# Side-chain replacements in an antibody Fv against a helix-turn-helix protein

The site on the target, a bacterial helix-turn-helix domain-containing protein, posed a problem of mixed chemistry. Arginines and lysine lay among acidic and aromatic side chains, so a binder had to accommodate both charges while covering nonpolar surface.

Target sequence: MSTEPWVTAEHVAQHLGVAKDTVYRWRERKGLPAHRVGRLWKFQLSEVDDWVRAGGANEDATESGSQHT

Starting Fv: VH: QVQLVQSGAEVKKPGASVKVSCKASGYTFTYSFIHWVRQAPGQGLEWMGYIDAQDGITKYHQNFKDRVTMTRDTSISTAYMELSRLRSDDTAVYYCARPDDDVGDVFAFAYWGQGTTVTVSS VL: DIVMSQSPSSLSASVGDRVTITCKSSQSLYLRLSKRNDLAWYQQKPGKSPKLLIYWASTRASGVPDRFSGSGSGTDFTLTISSLQPEDFATYYCQQDYNPYTFGQGTKLEIK

Predicted structure:
């Protein structure tokens, strides 16, 4: 079984070419996939990439909260 | 205990630049953003921008983007804000501030420096 | 920028009064995924730095007395001081931290 490493918001920011503040805001507003590990947020790049491919980072996605039930 | 201690008051002429320092203690400096907020006499609070102390990436409010530079020196846990081409309406108290939460959950400013008065007069 | 409008601009009150200050944003600050509003309240006394009172619209910051409470959601928010104390005479600011930061113009609370 392969295990994907857990990465930080800084690594996600570097991976996506955005500021770390953008990663935090996207987690909160657009559902960028993140997991609480202790008091820290951790990420898996495969989940982040899937979220991007599904259109999660688009400007018209989910800011109002209307897309989830 | 978290502290943000700023440099002393400055008097400048129009056209000059000012560089205000903000020395942090009581936490790991690179874990947080340092924000700059100013307040003209008798006026409200105006957000100017931030620097991520970890990597030095900045975001500036549109009103300041062509005149402000925010930097930091991690070896002395100090952030800097430099405002160039000063005008009389840049007379204000300049604050540094940071959120309570160094993991990106809380964005409100829990800790503030004491403020630095900058006076721009001919 | 998201515009933050406070009401009233100034207010006179006596020790022991219940005081209400309102803040209206030009767009919703509600985040459905986190079930929070990106709205904060600050107190500022003359010659002093602002002090955080409330974040997420209704959560008291550490060390803030129980008489301070925040309420509201979406675009309409309220700061309430349930029994005014002498040390509460100050200027109060709301702030959105949704995109990215805008303060209300302030409400000056004066002794009557």
């Amino acid at each position: 079984m392969s295990t994907e490493p857990w990465v930080t918001a800084e690594h996600v920011a570097q991976h996506l070419g955005v500021a770390k503040d953008t990663v935090y805001r996207w987690r909160e507003r657009k559902g960028l996939p993140a997991h609480r590990v202790g008091r820290l947020w951790k990420f898996q790049l495969s989940e982040v990439d899937d979220w991007v491919r599904a259109g999660g980072a688009n400007e018209d996605a989910t800011e109002s909260g209307s897309q989830h039930t | 205990q978290v502290q943000l201690v700023q440099s002393g008051a400055e008097v400048k002429k129009p056209g000059a630049s000012v560089k205000v320092s903000c020395k942090a203690s009581g936490y790991t400096f690179t874990y947080s953003f340092i924000h700059w907020v100013r307040q003209a006499p008798g006026q409200g609070l105006e957000w100017m921008g931030y620097i991520d102390a970890q990597d030095g990436i900045t975001k500036y409010h549109q009103n300041f983007k062509d005149r402000v530079t925010m930097t930091r020196d991690t070896s002395i846990s100090t952030a800097y804000m430099e405002l160039s081409r000063l005008r009389s309406d840049d007379t204000a108290v300049y604050y540094c501030a940071r959120p309570d939460d160094d993991v990106g959950d809380v964005f409100a400013f829990a800790y503030w420096g004491q403020g630095t008065t900058v006076t721009v007069s001919s | 920028d998201i515009v933050m409008s406070q009401s009233p601009s100034s207010l006179s009150a006596s020790v022991g009064d219940r005081v209400t200050i309102t803040c209206k944003s030009s767009q919703s600050l509600y985040l459905r995924l986190s079930k929070r509003n990106d709205l904060a309240w600050y107190q500022q006394k003359p010659g002093k730095s602002p002090k955080l009172l409330i974040y997420w619209a209704s959560t008291r910051a550490s060390g803030v007395p129980d008489r301070f409470s925040g309420s509201g959601s979406g675009t309409d928010f309220t700061l309430t001081i349930s029994s005014l104390q002498p040390e509460d005479f100050a200027t109060y600011y709301c702030q959105q931290d949704y995109n990215p930061y805008t303060f209300g113009q302030g409400t000056k609370l004066e002794i009557k």

All structures and binding outcomes described here were computed, not measured. Binder residues carry the prefix H: (heavy chain) or L: (light chain), target residues have no prefix, and numbering is sequential along each chain. Each variant was built from and compared with the baseline, the best design up to that point.

## The heavy-chain loops and neighbouring light-chain contacts

The variant combining H:Q54K in CDR-H2 with H:P99R and H:V103E in CDR-H3 had lower predicted affinity than the starting baseline. H:Q54 had hydrogen-bonded to E10 and K20, H:V103 had grazed the patch around Y24 and L40, and H:P99 had made no steady contact. The variant could not be placed reliably on the target, which left the cause unclear.

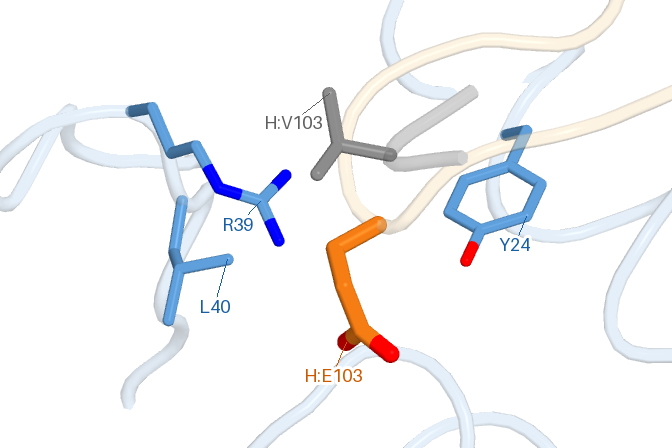
H:V103E near Y24, R39 and L40, with the old side chain in gray, the new one in orange and target residues in blue. Throughout, dashed lines are the polar contacts of just the one model drawn; the discussion ignores those that don't recur across predictions.

H:F107L, L:S34T and L:Y98L together gave a poorer predicted binder. In the baseline, H:F107 lay against helical Y24 and R25, L:Y98 of CDR-L3 rested on R29, and L:S34 of CDR-L1 only brushed E28. No dependable pose emerged, but leucine may have covered these side chains less well than the aromatic rings did.

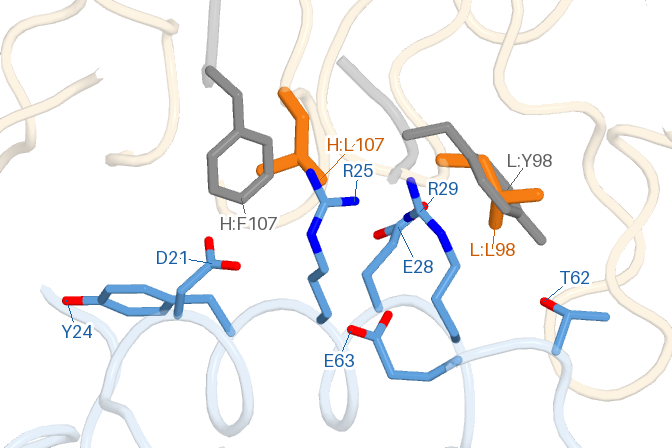
L:Y98L and H:F107L, with target residues including Y24, R25 and R29.

The combination of H:V103S, L:L33S and L:Y98W came out behind in the prediction. L:L33 had packed against K30 and H68, and L:Y98 had both covered R29 and formed a backbone hydrogen bond to it. Serine offered less nonpolar surface and tryptophan needed more room, but the binding mode was too uncertain to show whether either mattered.

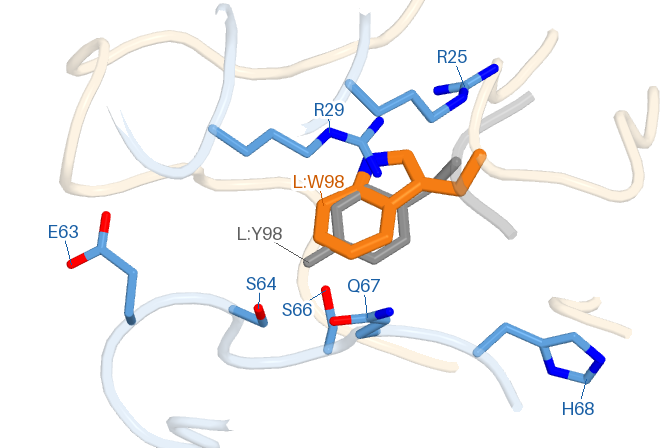
L:Y98W, with target residues including R25, R29 and H68.

Predicted affinity was lower with H:F33N, H:D52S and H:G104S. The ring of H:F33 in CDR-H1 had spanned K20, D21 and Y24, H:D52 had formed a salt bridge with K20, and the H:G104 backbone had bonded to R27. Removing both ring and charge plausibly loosened the hold around K20, although the new pose was unresolved.

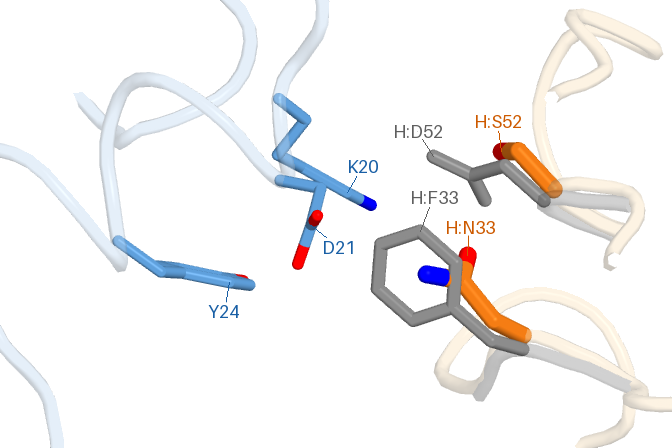
H:F33N and H:D52S laid onto the baseline pose beside K20, D21 and Y24.

A variant carrying H:Q54I, H:G104P and H:F107Y was a poorer predicted binder. Isoleucine could not reproduce glutamine's hydrogen bonds to E10 and K20, proline restricted the backbone that had met R27, and tyrosine added a hydroxyl to the ring that had covered Y24 and R25. Without a reliable pose, each remained a possible cause.

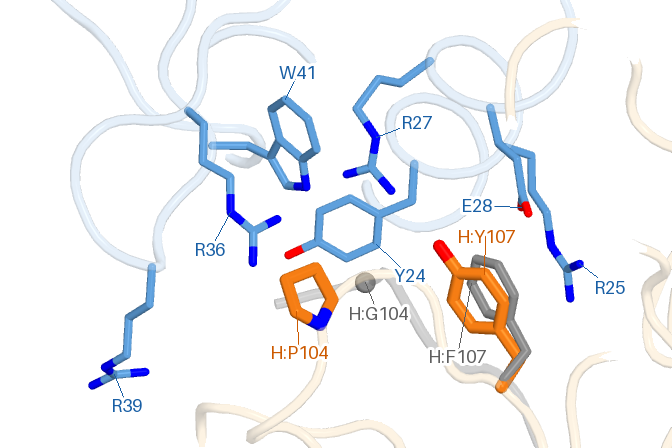
H:F107Y and H:G104P superimposed on the baseline pose, with target residues including Y24, R25 and R27.

With H:Q54K, H:D100L and H:V103E, predicted affinity was far higher, and this variant became the baseline. Where valine had made only glancing contact, H:E103 packed against L40 on the target strand, hydrogen-bonded to the W41 backbone and bonded through its own backbone to R27. H:K54 still lay against E10 but lost glutamine's hydrogen bonds, and neither residue at H:100 contacted the target steadily.

Elsewhere, H:D102 gained a backbone hydrogen bond to Y24, H:Y50 lost its hydrogen bond to D21, and acidic E28 now lay near H:D105 instead of L:D38. H:Q54K and H:V103E had also appeared in the first variant, so their presence alone did not ensure a gain. Keeping H:P99, introducing H:L100, or both may have shaped CDR-H3 to fit the strand.

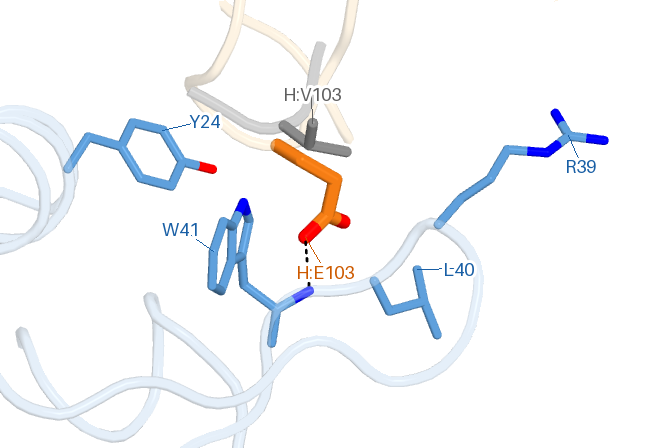
H:V103E beside Y24, R39, L40 and W41.

## The light-chain rim

The replacements L:R32N, L:N99R and L:P100D came out ahead in the prediction and were carried into the baseline. Neither arginine nor asparagine at L:32 held a steady contact, L:99 grazed R29 before and after, and L:100 gave up a faint contact with R25. These contacts did not explain the gain.

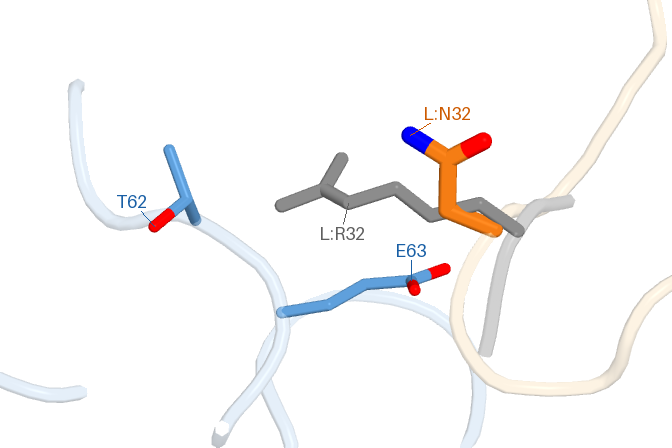
L:R32N shown with T62 and E63.

## CDR-H3 and CDR-L3 along the arginine-rich helix

H:G104W, H:F107Q and L:D97E made a far poorer predicted binder. H:G104 and L:D97 had used their backbones to bond to R27 and R25, respectively. The model gave no trustworthy pose, but tryptophan may have crowded the approach to R27, while glutamine lacked the ring that had rested on Y24 and R25.

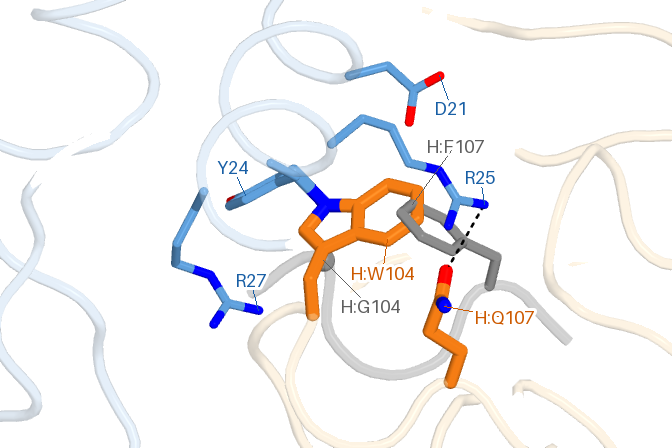
H:G104W and H:F107Q with D21, Y24, R25 and R27.

The variant with H:E103S, L:S34D and L:D97E fell far behind in the prediction, and its placement was uncertain. Serine was probably too short to reproduce glutamate's contacts with L40 and W41. L:S34D also put an acid at a position bordering E28, and L:D97E lengthened a residue whose backbone had engaged R25.

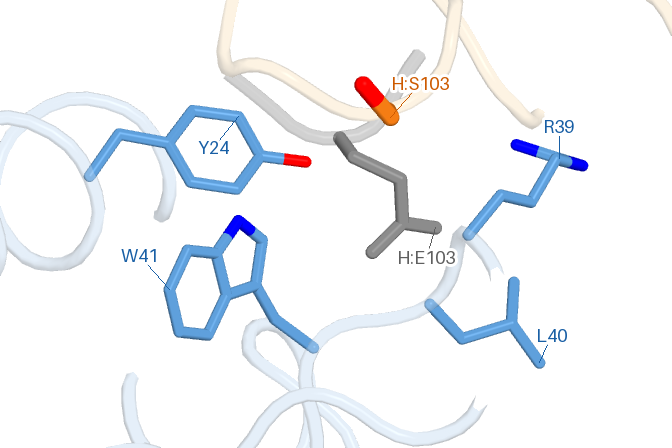
H:E103S laid onto the baseline pose beside Y24, R39, L40 and W41.

Predicted affinity was much lower for H:E103P, L:N32E and L:D97G. L:N32 had no steady contact to lose, whereas H:E103 and L:D97 had made backbone hydrogen bonds to R27 and R25. Rigid proline and flexible glycine could each have disturbed that geometry, though no reliable structure supported the inference.

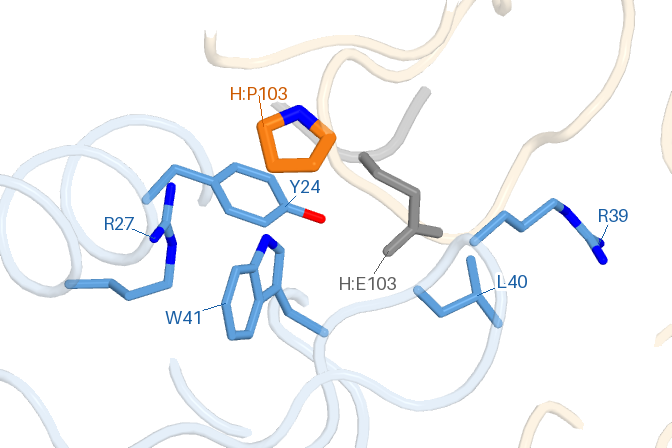
H:E103P with Y24, R27, R39, L40 and W41.

## CDR-L1 and the heavy-chain contacts

Combining H:Y50N, L:L33K and L:R99E gave a much poorer predicted binder. H:N50 lost tyrosine's packing against D21, and L:K33 exchanged leucine's packing against E28 for a backbone hydrogen bond to E63. L:E99 only skimmed R25 and R29, forming no salt bridge. The lost packing may have outweighed the additions, which included contact between H:I57 and A19.

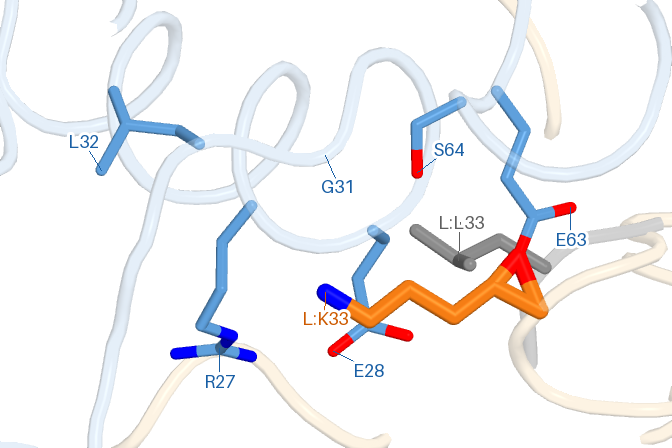
L:L33K, with target residues including E28, G31 and E63.

H:D105N, L:N32D and L:Y101R came out far behind in the prediction, with no well-defined pose. H:D105 had formed salt bridges with R27 and R36 and a hydrogen bond to W41, and neutral asparagine could not keep the ionic pairing. L:Y101 had hydrogen-bonded to R25, which an arginine might instead have repelled.

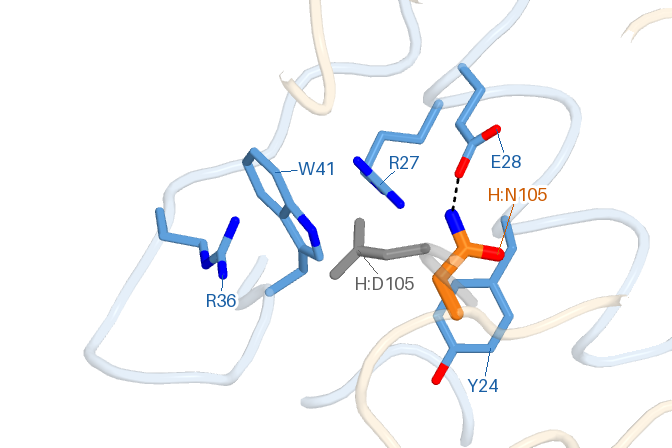
H:D105N with Y24, R27, E28, R36 and W41.

For H:G104E, H:F107R and L:L33R, predicted affinity was far lower. Charged side chains replaced the glycine at R27, the ring on Y24 and R25, and the leucine on E28. Although pairing with R27 or E28 was conceivable, no convincing complex emerged, suggesting that fit mattered more here than nearby opposite charge.

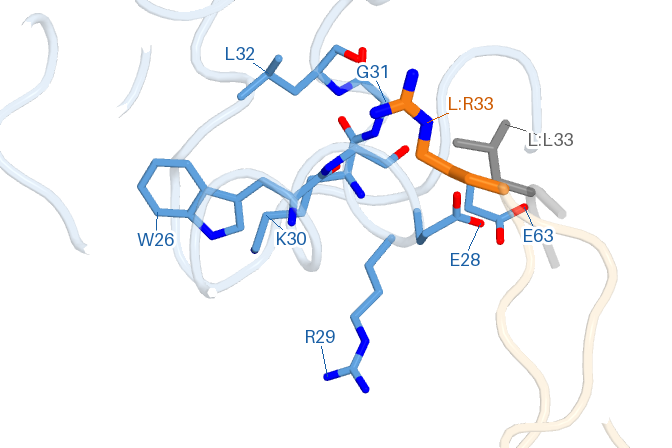
L:L33R superimposed on the baseline pose, with target residues including E28, R29 and K30.

The variant bearing H:D102N, L:L33D and L:D97T was a far poorer predicted binder. It removed the charge that had paired with R39 in a target loop, put an acid where leucine had met E28, and added branching beside the backbone bonded to R25. Its geometry was unresolved, and these effects could not be separated.

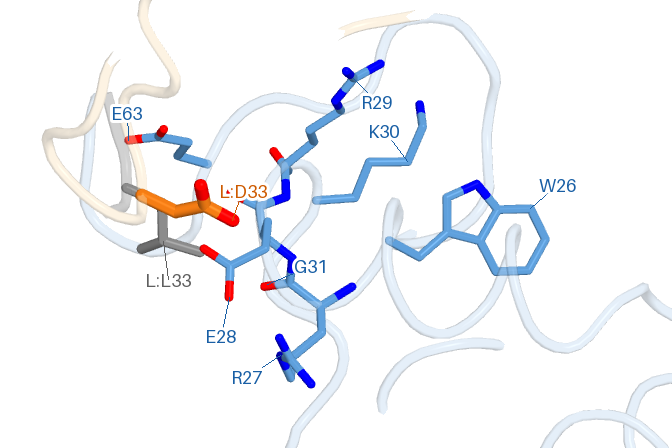
L:L33D laid onto the baseline pose, with target residues including E28, R29 and E63.

H:Y31I, H:D102G and L:S34T led to much lower predicted affinity. H:Y31 and L:S34 had only brushed K20 and E28, respectively, whereas H:D102 had paired with R39 and bonded through its backbone to Y24. Loss of the aspartate was therefore a plausible cause, although it was not isolated and the pose was uncertain.

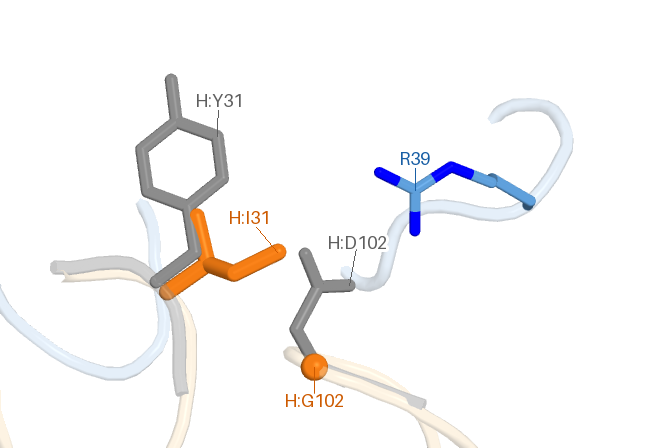
H:D102G and H:Y31I superimposed on the baseline pose, shown with R39.

## The whole interface

The best design carried H:Q54K, H:D100L, H:V103E, L:R32N, L:N99R and L:P100D. It was a far better predicted binder than the start, and its interface was modelled with moderate confidence.

Final Fv: VH: QVQLVQSGAEVKKPGASVKVSCKASGYTFTYSFIHWVRQAPGQGLEWMGYIDAKDGITKYHQNFKDRVTMTRDTSISTAYMELSRLRSDDTAVYYCARPLDDEGDVFAFAYWGQGTTVTVSS VL: DIVMSQSPSSLSASVGDRVTITCKSSQSLYLNLSKRNDLAWYQQKPGKSPKLLIYWASTRASGVPDRFSGSGSGTDFTLTISSLQPEDFATYYCQQDYRDYTFGQGTKLEIK

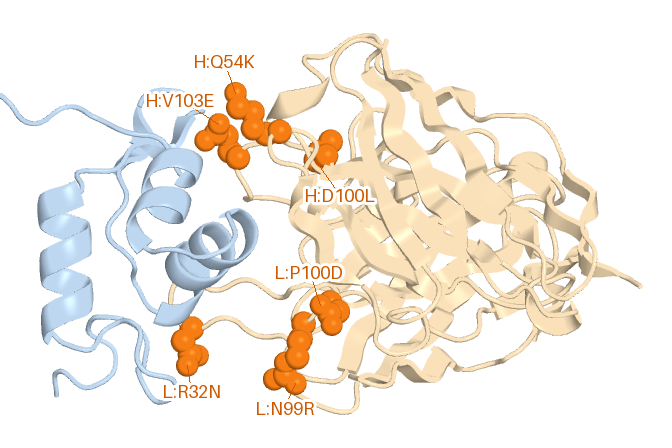
The final complex, with the target in pale blue, the binder in pale orange and side chains that differ from the start as orange spheres.

Because replacements came in groups, the preferences at single positions were inferred. The predictions favored an acidic CDR-H3, with aspartate at H:102 for R39, aspartate at H:105 for R27 and R36, and glycine at H:104 for a close backbone approach to R27. Glutamate at H:103 suited L40 and W41 when accompanied by H:P99 and H:L100.

Around that loop, the favored design covered the target helix with aromatic rings at H:33, H:50, H:107 and L:98 and leucines at L:31 and L:33. H:D52 and L:D38 supplied acids for K20 and R29, while L:Y101 and the L:D97 backbone hydrogen-bonded to R25. The predictions disfavored combinations that neutralized the salt-bridging heavy-chain acids, replaced the contacting rings, enlarged H:G104, altered L:D97, or made L:L33 polar or charged.